A cysteine, held in a loop between an alanine and a proline, marks the site we are studying on a rhodanese-related sulfurtransferase from Actinomycetes. Every structure and every change in binding here is computed, and none is measured in the lab.

The target reads: MTARIGRDELKAAIDAGTVTVVDALGGEYYAKQHLPGAVPLVAADVDAQAPALLPDRGAAIVTYCSNPACPNSGQVADRLTALGYTHVRKYREGIEDWVSAGLPTESA

Our starting minibinder, 78 residues long, reads: LYYLIKELKREIRKLLRENPEVEDEIKFNIKMQEAFNKILKRYFGDGEEEPDIIDAILHYIWGFVEREREEARRRLHQ

Predicted structure:
Amino acid sequence: MTARIGRDELKAAIDAGTVTVVDALGGEYYAKQHLPGAVPLVAADVDAQAPALLPDRGAAIVTYCSNPACPNSGQVADRLTALGYTHVRKYREGIEDWVSAGLPTESA
Amino acid sequence: LYYLIKELKREIRKLLRENPEVEDEIKFNIKMQEAFNKILKRYFGDGEEEPDIIDAILHYIWGFVEREREEARRRLHQ
């Protein structure tokens, strides 16, 4: 199973610039609201887009989606791991937890 | 556990029957997860105490969703 990262650790890593954050919802959901600096990448596009979007297979990557019941972040993480990305973690609680804690978001 | 799984499967089949053609998989997944969250909340409350067991249930249930979707897709091509 993909390793997890909690909200407070993720916020610290985002503030420090030490992580690449992947929004597994994409599309209109990403456009309306996403974590700071997040890049959109849905599971169906991973094989085609990951080499260009995430060129460093050793980079610290965190995937997220809506909430713990949402499958999309795990699907992206699994496909990235299969492509040789070695430091992929999941923010299980997702953007709903982030927003409930009053943390800032971005929009496109 | 038996009743939780039974209820989740029944809801999956209901939602697939009500949505026979899935054009936007992200939007469909969001609808399905909202139903799962409602059911899980009744059995586990807010769920923050037992994330490992809830995640195992979700892993199983999303596998069931995928199998049911593939079965439904095959019937549409007959």

Two binder helices meet the target. On helix 2, Ile26 rests against the target's Leu25, Tyr29 and Val42, and Ile30 touches the same tyrosine. The binder's Asn29, Gln33 and Asn37 hydrogen-bond to the target's Asn72, Cys70 backbone and Asn67, respectively. On helix 3, Asp52 and Asp55 pair with target arginines, Leu58 touches the target's Ala69, and Trp62 hydrogen-bonds to that alanine's backbone while leaning on the target's Pro71.

All replacements are in the binder. We compare each mutant with the parent sequence, meaning the best design so far, and carry forward only improvements.

Problem: Could Ile26Thr with Asp55Lys cost the binder some of its grip on the target?

Solution: Yes, the predicted grip loosens greatly. Threonine offers less hydrophobic surface to the target's Leu25, Tyr29 and Val42, while lysine puts a positive charge where aspartate pairs with the target's Arg4 and Arg92. Either could be responsible, and the mutant cannot be placed reliably enough to inspect.

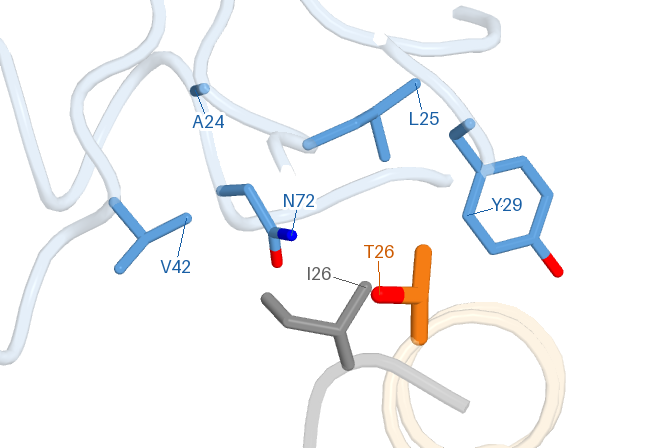
Ile26Thr near the target's Leu25, Tyr29 and Val42, with the old side chain gray, the new one orange and target residues blue. These views use one predicted model apiece and draw its polar contacts as dashes; the text goes by what most predictions agree on, which may be fewer bonds.

Problem: Does Ile26His reduce how well the binder holds on?

Solution: Yes, the modelled hold is reduced. We have no trustworthy position for the histidine, but a flat, polar ring probably suits the target's hydrophobic patch less well than isoleucine's branched hydrocarbon.

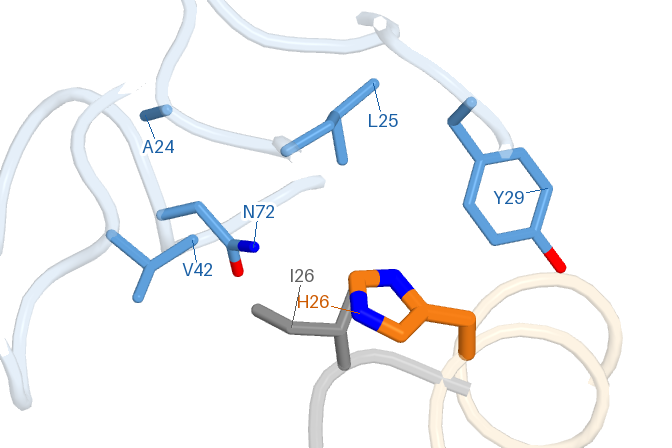
Ile26His beside the target's Leu25, Tyr29 and Val42.

Problem: Is Asp52Asn with Asp55Leu favourable or unfavourable for binding?

Solution: Strongly unfavourable, by prediction. In the parent sequence, both aspartates form salt bridges with the target's Arg4, and the binder's Asp55 also reaches the target's Arg92. The mutant's placement is uncertain, but neither new side chain is charged, so lost attraction is a likely cause. We cannot divide the cost between them.

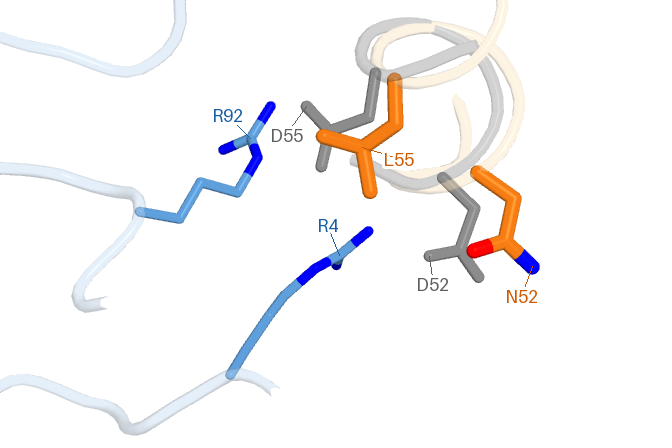
Asp52Asn and Asp55Leu, laid onto the parent's pose, with the target's Arg4 and Arg92.

Problem: Is the Ile30Tyr mutant a stronger or weaker binder than the parent sequence?

Solution: Much stronger, as computed, and it becomes the parent sequence. Isoleucine touches the target's Tyr29, whereas tyrosine reaches the target's Ser66. The larger ring plausibly fills space between helix 2 and the cysteine's loop. Notice that the gain comes even though the binder's Gln33 loses its hydrogen bond to the target's Cys70 backbone.

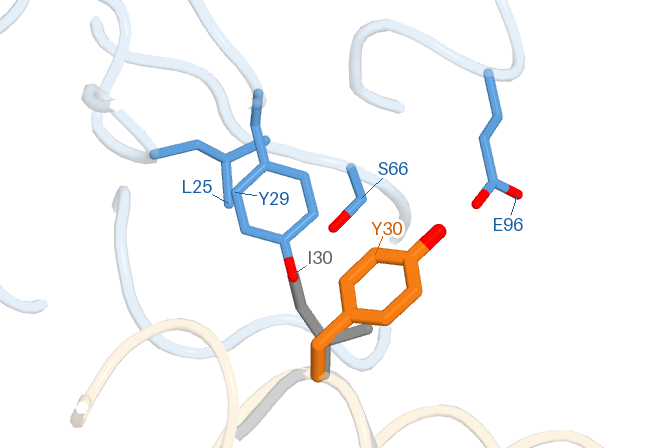
Ile30Tyr among the target's Leu25, Tyr29, Ser66 and Glu96.

Problem: Would Tyr30Ile with Leu58Met make the design bind any differently?

Solution: Yes, it is expected to bind far more weakly, and its position on the target is unresolved. The ring against the target's Ser66 is gone, and a more flexible chain replaces the leucine against the target's Ala69. Undoing the previous gain could account for the drop, which leaves methionine's effect unknown.

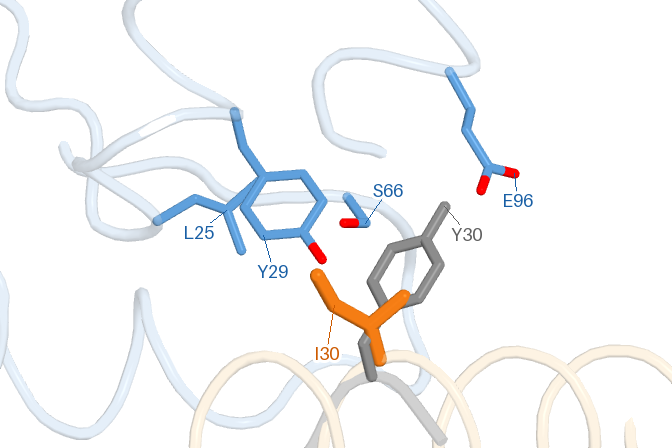
Tyr30Ile with the target's Leu25, Tyr29, Ser66 and Glu96.

Problem: Could Asn37Asp cost the binder some grip?

Solution: Yes, the computed grip loosens. Asparagine hydrogen-bonds to the target's Asn67; aspartate merely touches it and brings a negative charge near the target's Glu96. The two side chains are almost the same shape, so repulsion is a reasonable explanation. Farther along the helix, the binder's Ile26 also loses contact with the target's Leu25 and Val42.

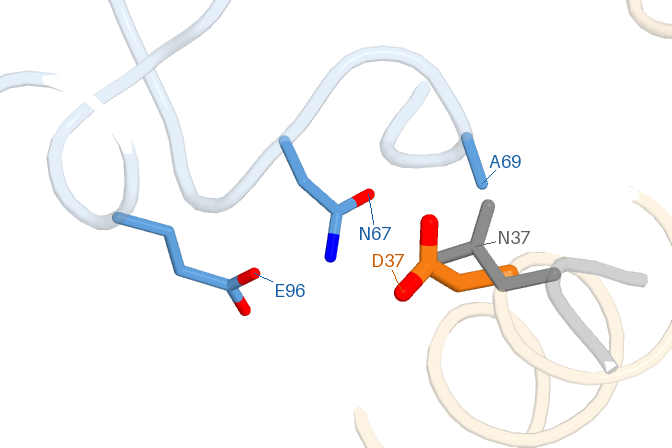
Asn37Asp near the target's Asn67, Ala69 and Glu96.

Problem: May I ask whether Ile54Glu, on helix 3, reduces the binder's hold?

Solution: Yes, the predicted hold is reduced. Isoleucine only grazes the target's Arg92, and glutamate makes a salt bridge with it. However, the binder's Lys27 loses its own bridge to the target's Glu28, some helix 2 packing disappears, and the binder's Glu48 approaches the target's like-charged Asp97. The new pairing seems to be outweighed elsewhere.

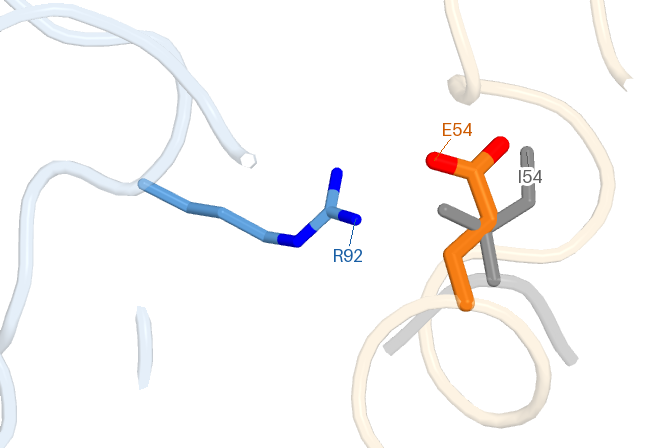
Ile54Glu beside the target's Arg92.

Problem: Would you call Tyr30Met with Gly47Leu favourable or unfavourable?

Solution: Neither; the pair looks neutral in the prediction, and the parent sequence stays. Methionine lies against the target's Tyr29 in place of tyrosine's contact with Ser66. In the binder's loop, where glycine has no steady partner, Leu47 touches the target's Pro68 and makes a backbone hydrogen bond to the target's Arg92. A gain may offset a loss, or both replacements may be harmless.

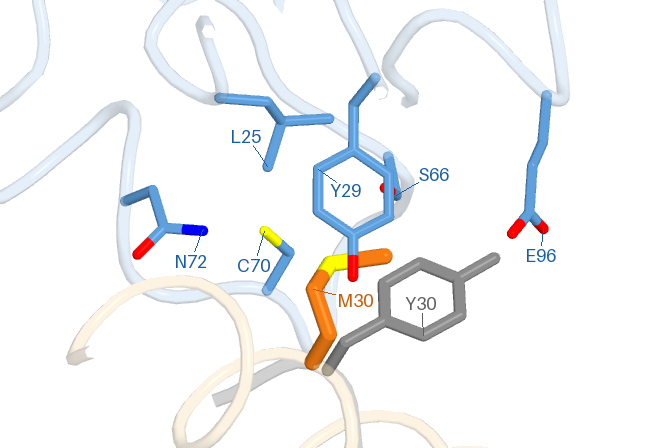
Tyr30Met among the target's Leu25, Tyr29, Ser66 and Cys70.

Problem: Does Gln33Met give a stronger or weaker binder?

Solution: A much weaker one, as modelled. In the parent sequence, glutamine hydrogen-bonds to the target's Ser66 and sits against its Ala69 and Cys70. Methionine touches all three, plus the target's Asn67, but lacks the hydrogen bond. The binder's Asn29 also loses the target's Pro71 and Asn72. Extra nonpolar contact apparently fails to repay these losses.

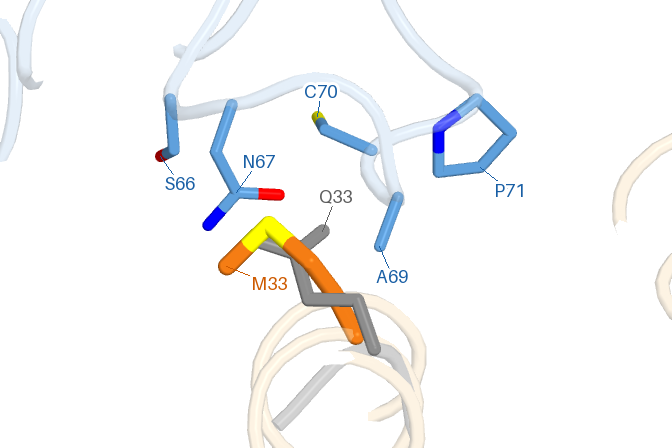
Gln33Met against the target's Ser66, Asn67, Ala69 and Cys70.

Problem: Would Asn29His leave the design binding any differently?

Solution: Yes, far more weakly in the prediction. The binder's Asn29 nestles against the target's Pro71 and hydrogen-bonds to its Asn72. No dependable arrangement emerges for the mutant, but the bulkier ring may be unable to reproduce that close polar fit.

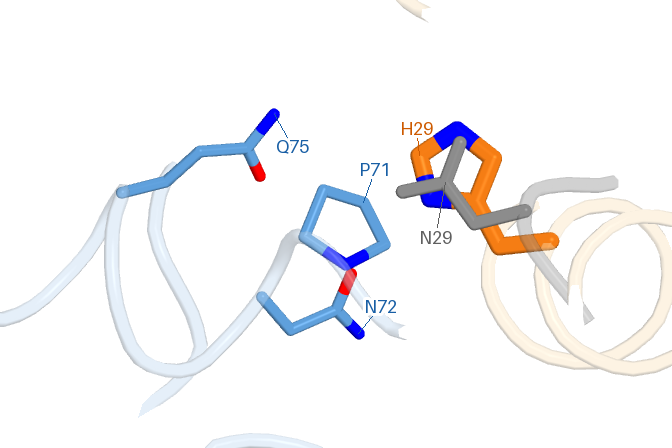
Asn29His near the target's Pro71, Asn72 and Gln75.

Problem: Could Lys27Phe with Gln33Leu loosen the binder's grip?

Solution: Yes, the modelled grip loosens sharply, and the new contacts are uncertain. Lysine pairs with the target's Glu28 and touches its Tyr29. Phenylalanine cannot keep that salt bridge, nor can leucine keep glutamine's hydrogen bond to the target's Ser66, so either replacement may contribute.

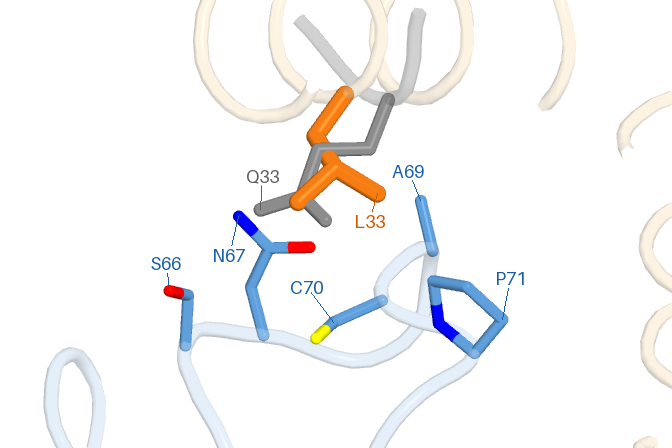
Gln33Leu with the target's Ser66, Ala69 and Cys70.

Problem: Does Ile26Lys with Asp55Glu reduce how well the binder holds on?

Solution: Yes, the expected hold is greatly reduced, with no reliable picture of the complex. Lysine brings a charge to the position facing the target's hydrophobic Leu25 and Val42. Glutamate keeps the charge suited to the target's Arg4 and Arg92, but adds length. Chemistry makes lysine the likelier culprit, though this pair cannot establish that.

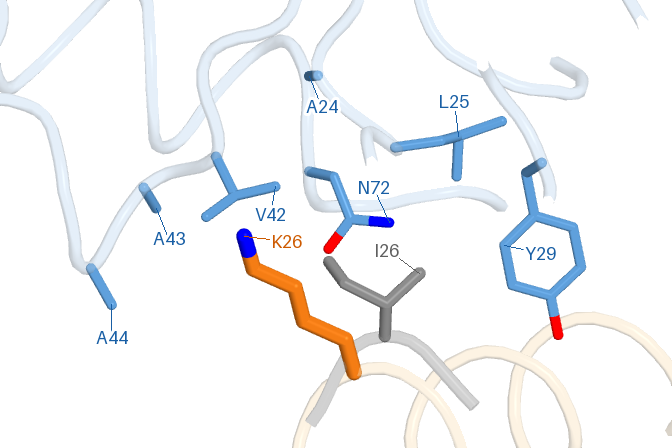
Ile26Lys, laid onto the parent's pose, near the target's Leu25, Tyr29 and Val42.

Problem: Is Gln33Asn with Leu58Ile favourable or unfavourable?

Solution: Very unfavourable, as computed. The shorter amide trades a hydrogen bond to the target's Ser66 for bonds to its Asn67 and Ala69 backbone. The binder's Ile58 keeps the target's Ala69 and adds Pro71. Meanwhile, the binder's Ile26 leaves the target's Leu25 and Val42, suggesting that closer engagement of the loop comes at the hydrophobic patch's expense.

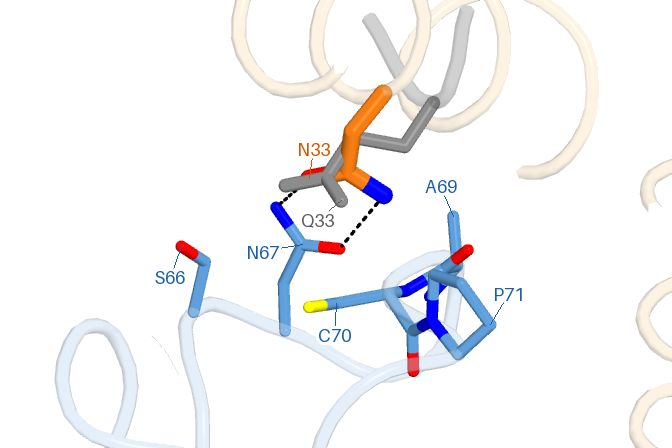
Gln33Asn beside the target's Ser66, Asn67, Ala69 and Cys70.

Problem: Is the mutant with Gln33Leu alone stronger or weaker than the parent sequence?

Solution: Its predicted binding is far weaker, so this replacement is damaging even without Lys27Phe. We cannot locate the leucine with confidence. As with methionine, a bulky side chain unable to hydrogen-bond to the target's Ser66 probably fits this loop poorly.

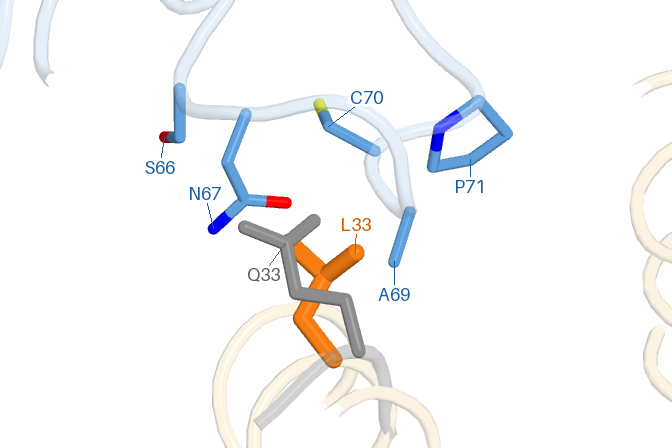
Gln33Leu near the target's Ser66, Asn67, Ala69 and Cys70.

Problem: Would Tyr30Ala with Asp52Glu change how the design binds?

Solution: Yes, it is predicted to bind much more weakly, without a well-defined placement. Alanine lacks the reach that takes tyrosine to the target's Ser66, and the longer glutamate might disturb the salt bridge to the target's Arg4. Lost bulk fits our other results at binder position 30, but the two effects remain entangled.

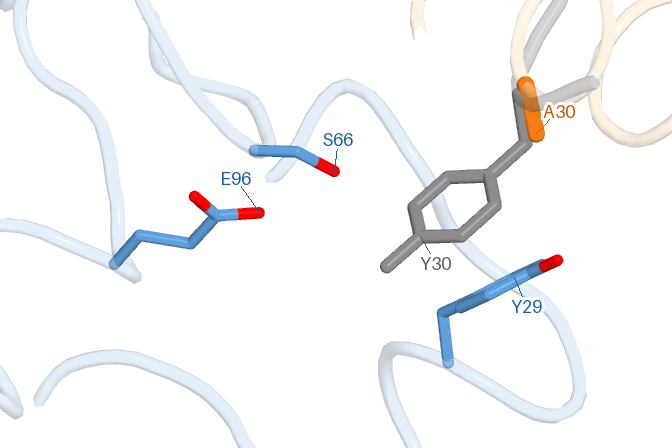
Tyr30Ala with the target's Tyr29, Ser66 and Glu96.

Problem: Could Gln33Ala with Pro51Glu cost the binder some of its grip?

Solution: No, the predicted grip tightens, and both replacements enter the parent sequence. Alanine gives up the hydrogen bond to the target's Ser66 but stays against Ala69 and Cys70, and its backbone bonds to the target's Asn67. On helix 3, proline only brushes the target's Arg92, whereas glutamate bridges to both Arg4 and Arg92, despite the target's nearby Glu93. The binder's Lys27 loses its contacts with the target's Glu28 and Tyr29. A small side chain may let the loop sit close while the new charge adds attraction, but neither replacement is tested alone.

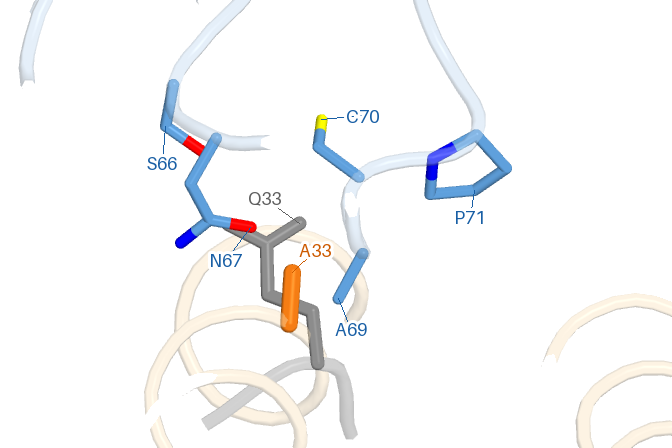
Gln33Ala against the target's Ser66, Asn67, Ala69 and Cys70.

Problem: Does Lys38Arg with Ile54Glu reduce the binder's hold?

Solution: No, the computed hold is about the same, and the parent sequence stays. Neither lysine nor arginine at binder position 38 steadily touches the target. Glutamate again turns a glancing contact with the target's Arg92 into a salt bridge without evident benefit, perhaps because the binder's Glu51 and Asp55 already serve that arginine.

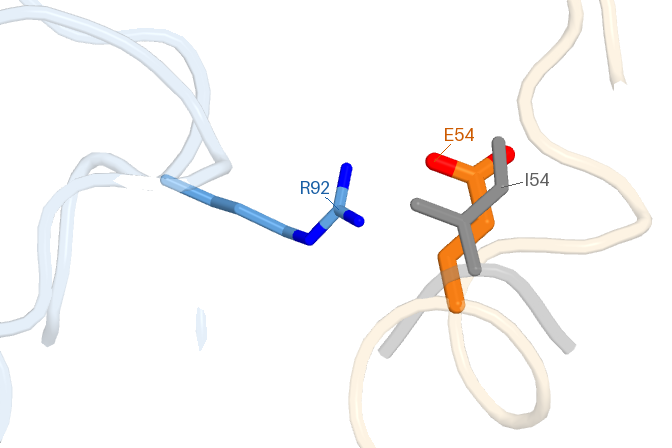
Ile54Glu next to the target's Arg92.

The best design overall carries Ile30Tyr, Gln33Ala and Pro51Glu. It has a confidently modelled interface and is predicted to bind far better than the start.

Its sequence reads: LYYLIKELKREIRKLLRENPEVEDEIKFNYKMAEAFNKILKRYFGDGEEEEDIIDAILHYIWGFVEREREEARRRLHQ

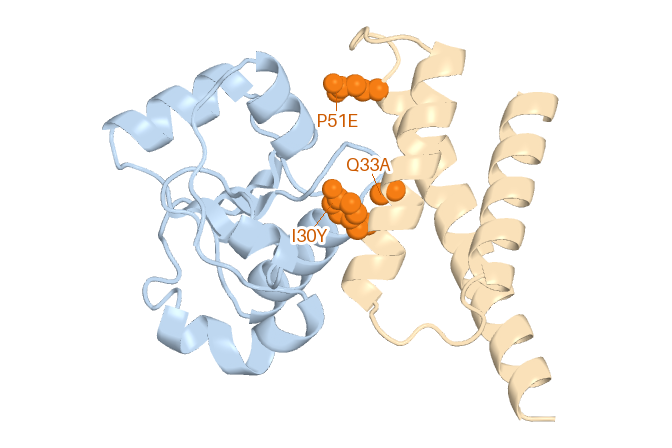
The whole final complex, target pale blue and binder pale orange, with the side chains from Ile30Tyr, Gln33Ala and Pro51Glu as orange spheres.

So what does this target want from a binder? On helix 2, the predictions favour hydrophobic Ile26 against the target's Leu25, Tyr29 and Val42, and a compact amide, Asn29, at the target's Pro71 and Asn72. Binder position 30 benefits from reach: tyrosine, the one gain isolated here, finally touches the target's Leu25, Tyr29 and Ser66. Facing the cysteine's loop, the predictions favour neutral Asn37 and, at binder position 33, glutamine or, alongside Glu51, alanine.

On helix 3, they favour acids facing the target's Arg4 and Arg92, with the binder's Glu51 and Asp55 making the final salt bridges. The binder's Leu58 and Trp62 cover the target's Ala69 and Pro71, though neither is tested alone.

The predictions argue against polar residues at binder position 26, histidine at 29, bulky hydrophobic residues at 33, an acid at 37, and stripping helix 3 of its negative charge. They also caution against judging a new contact by itself, since it can arrive with losses elsewhere along the interface.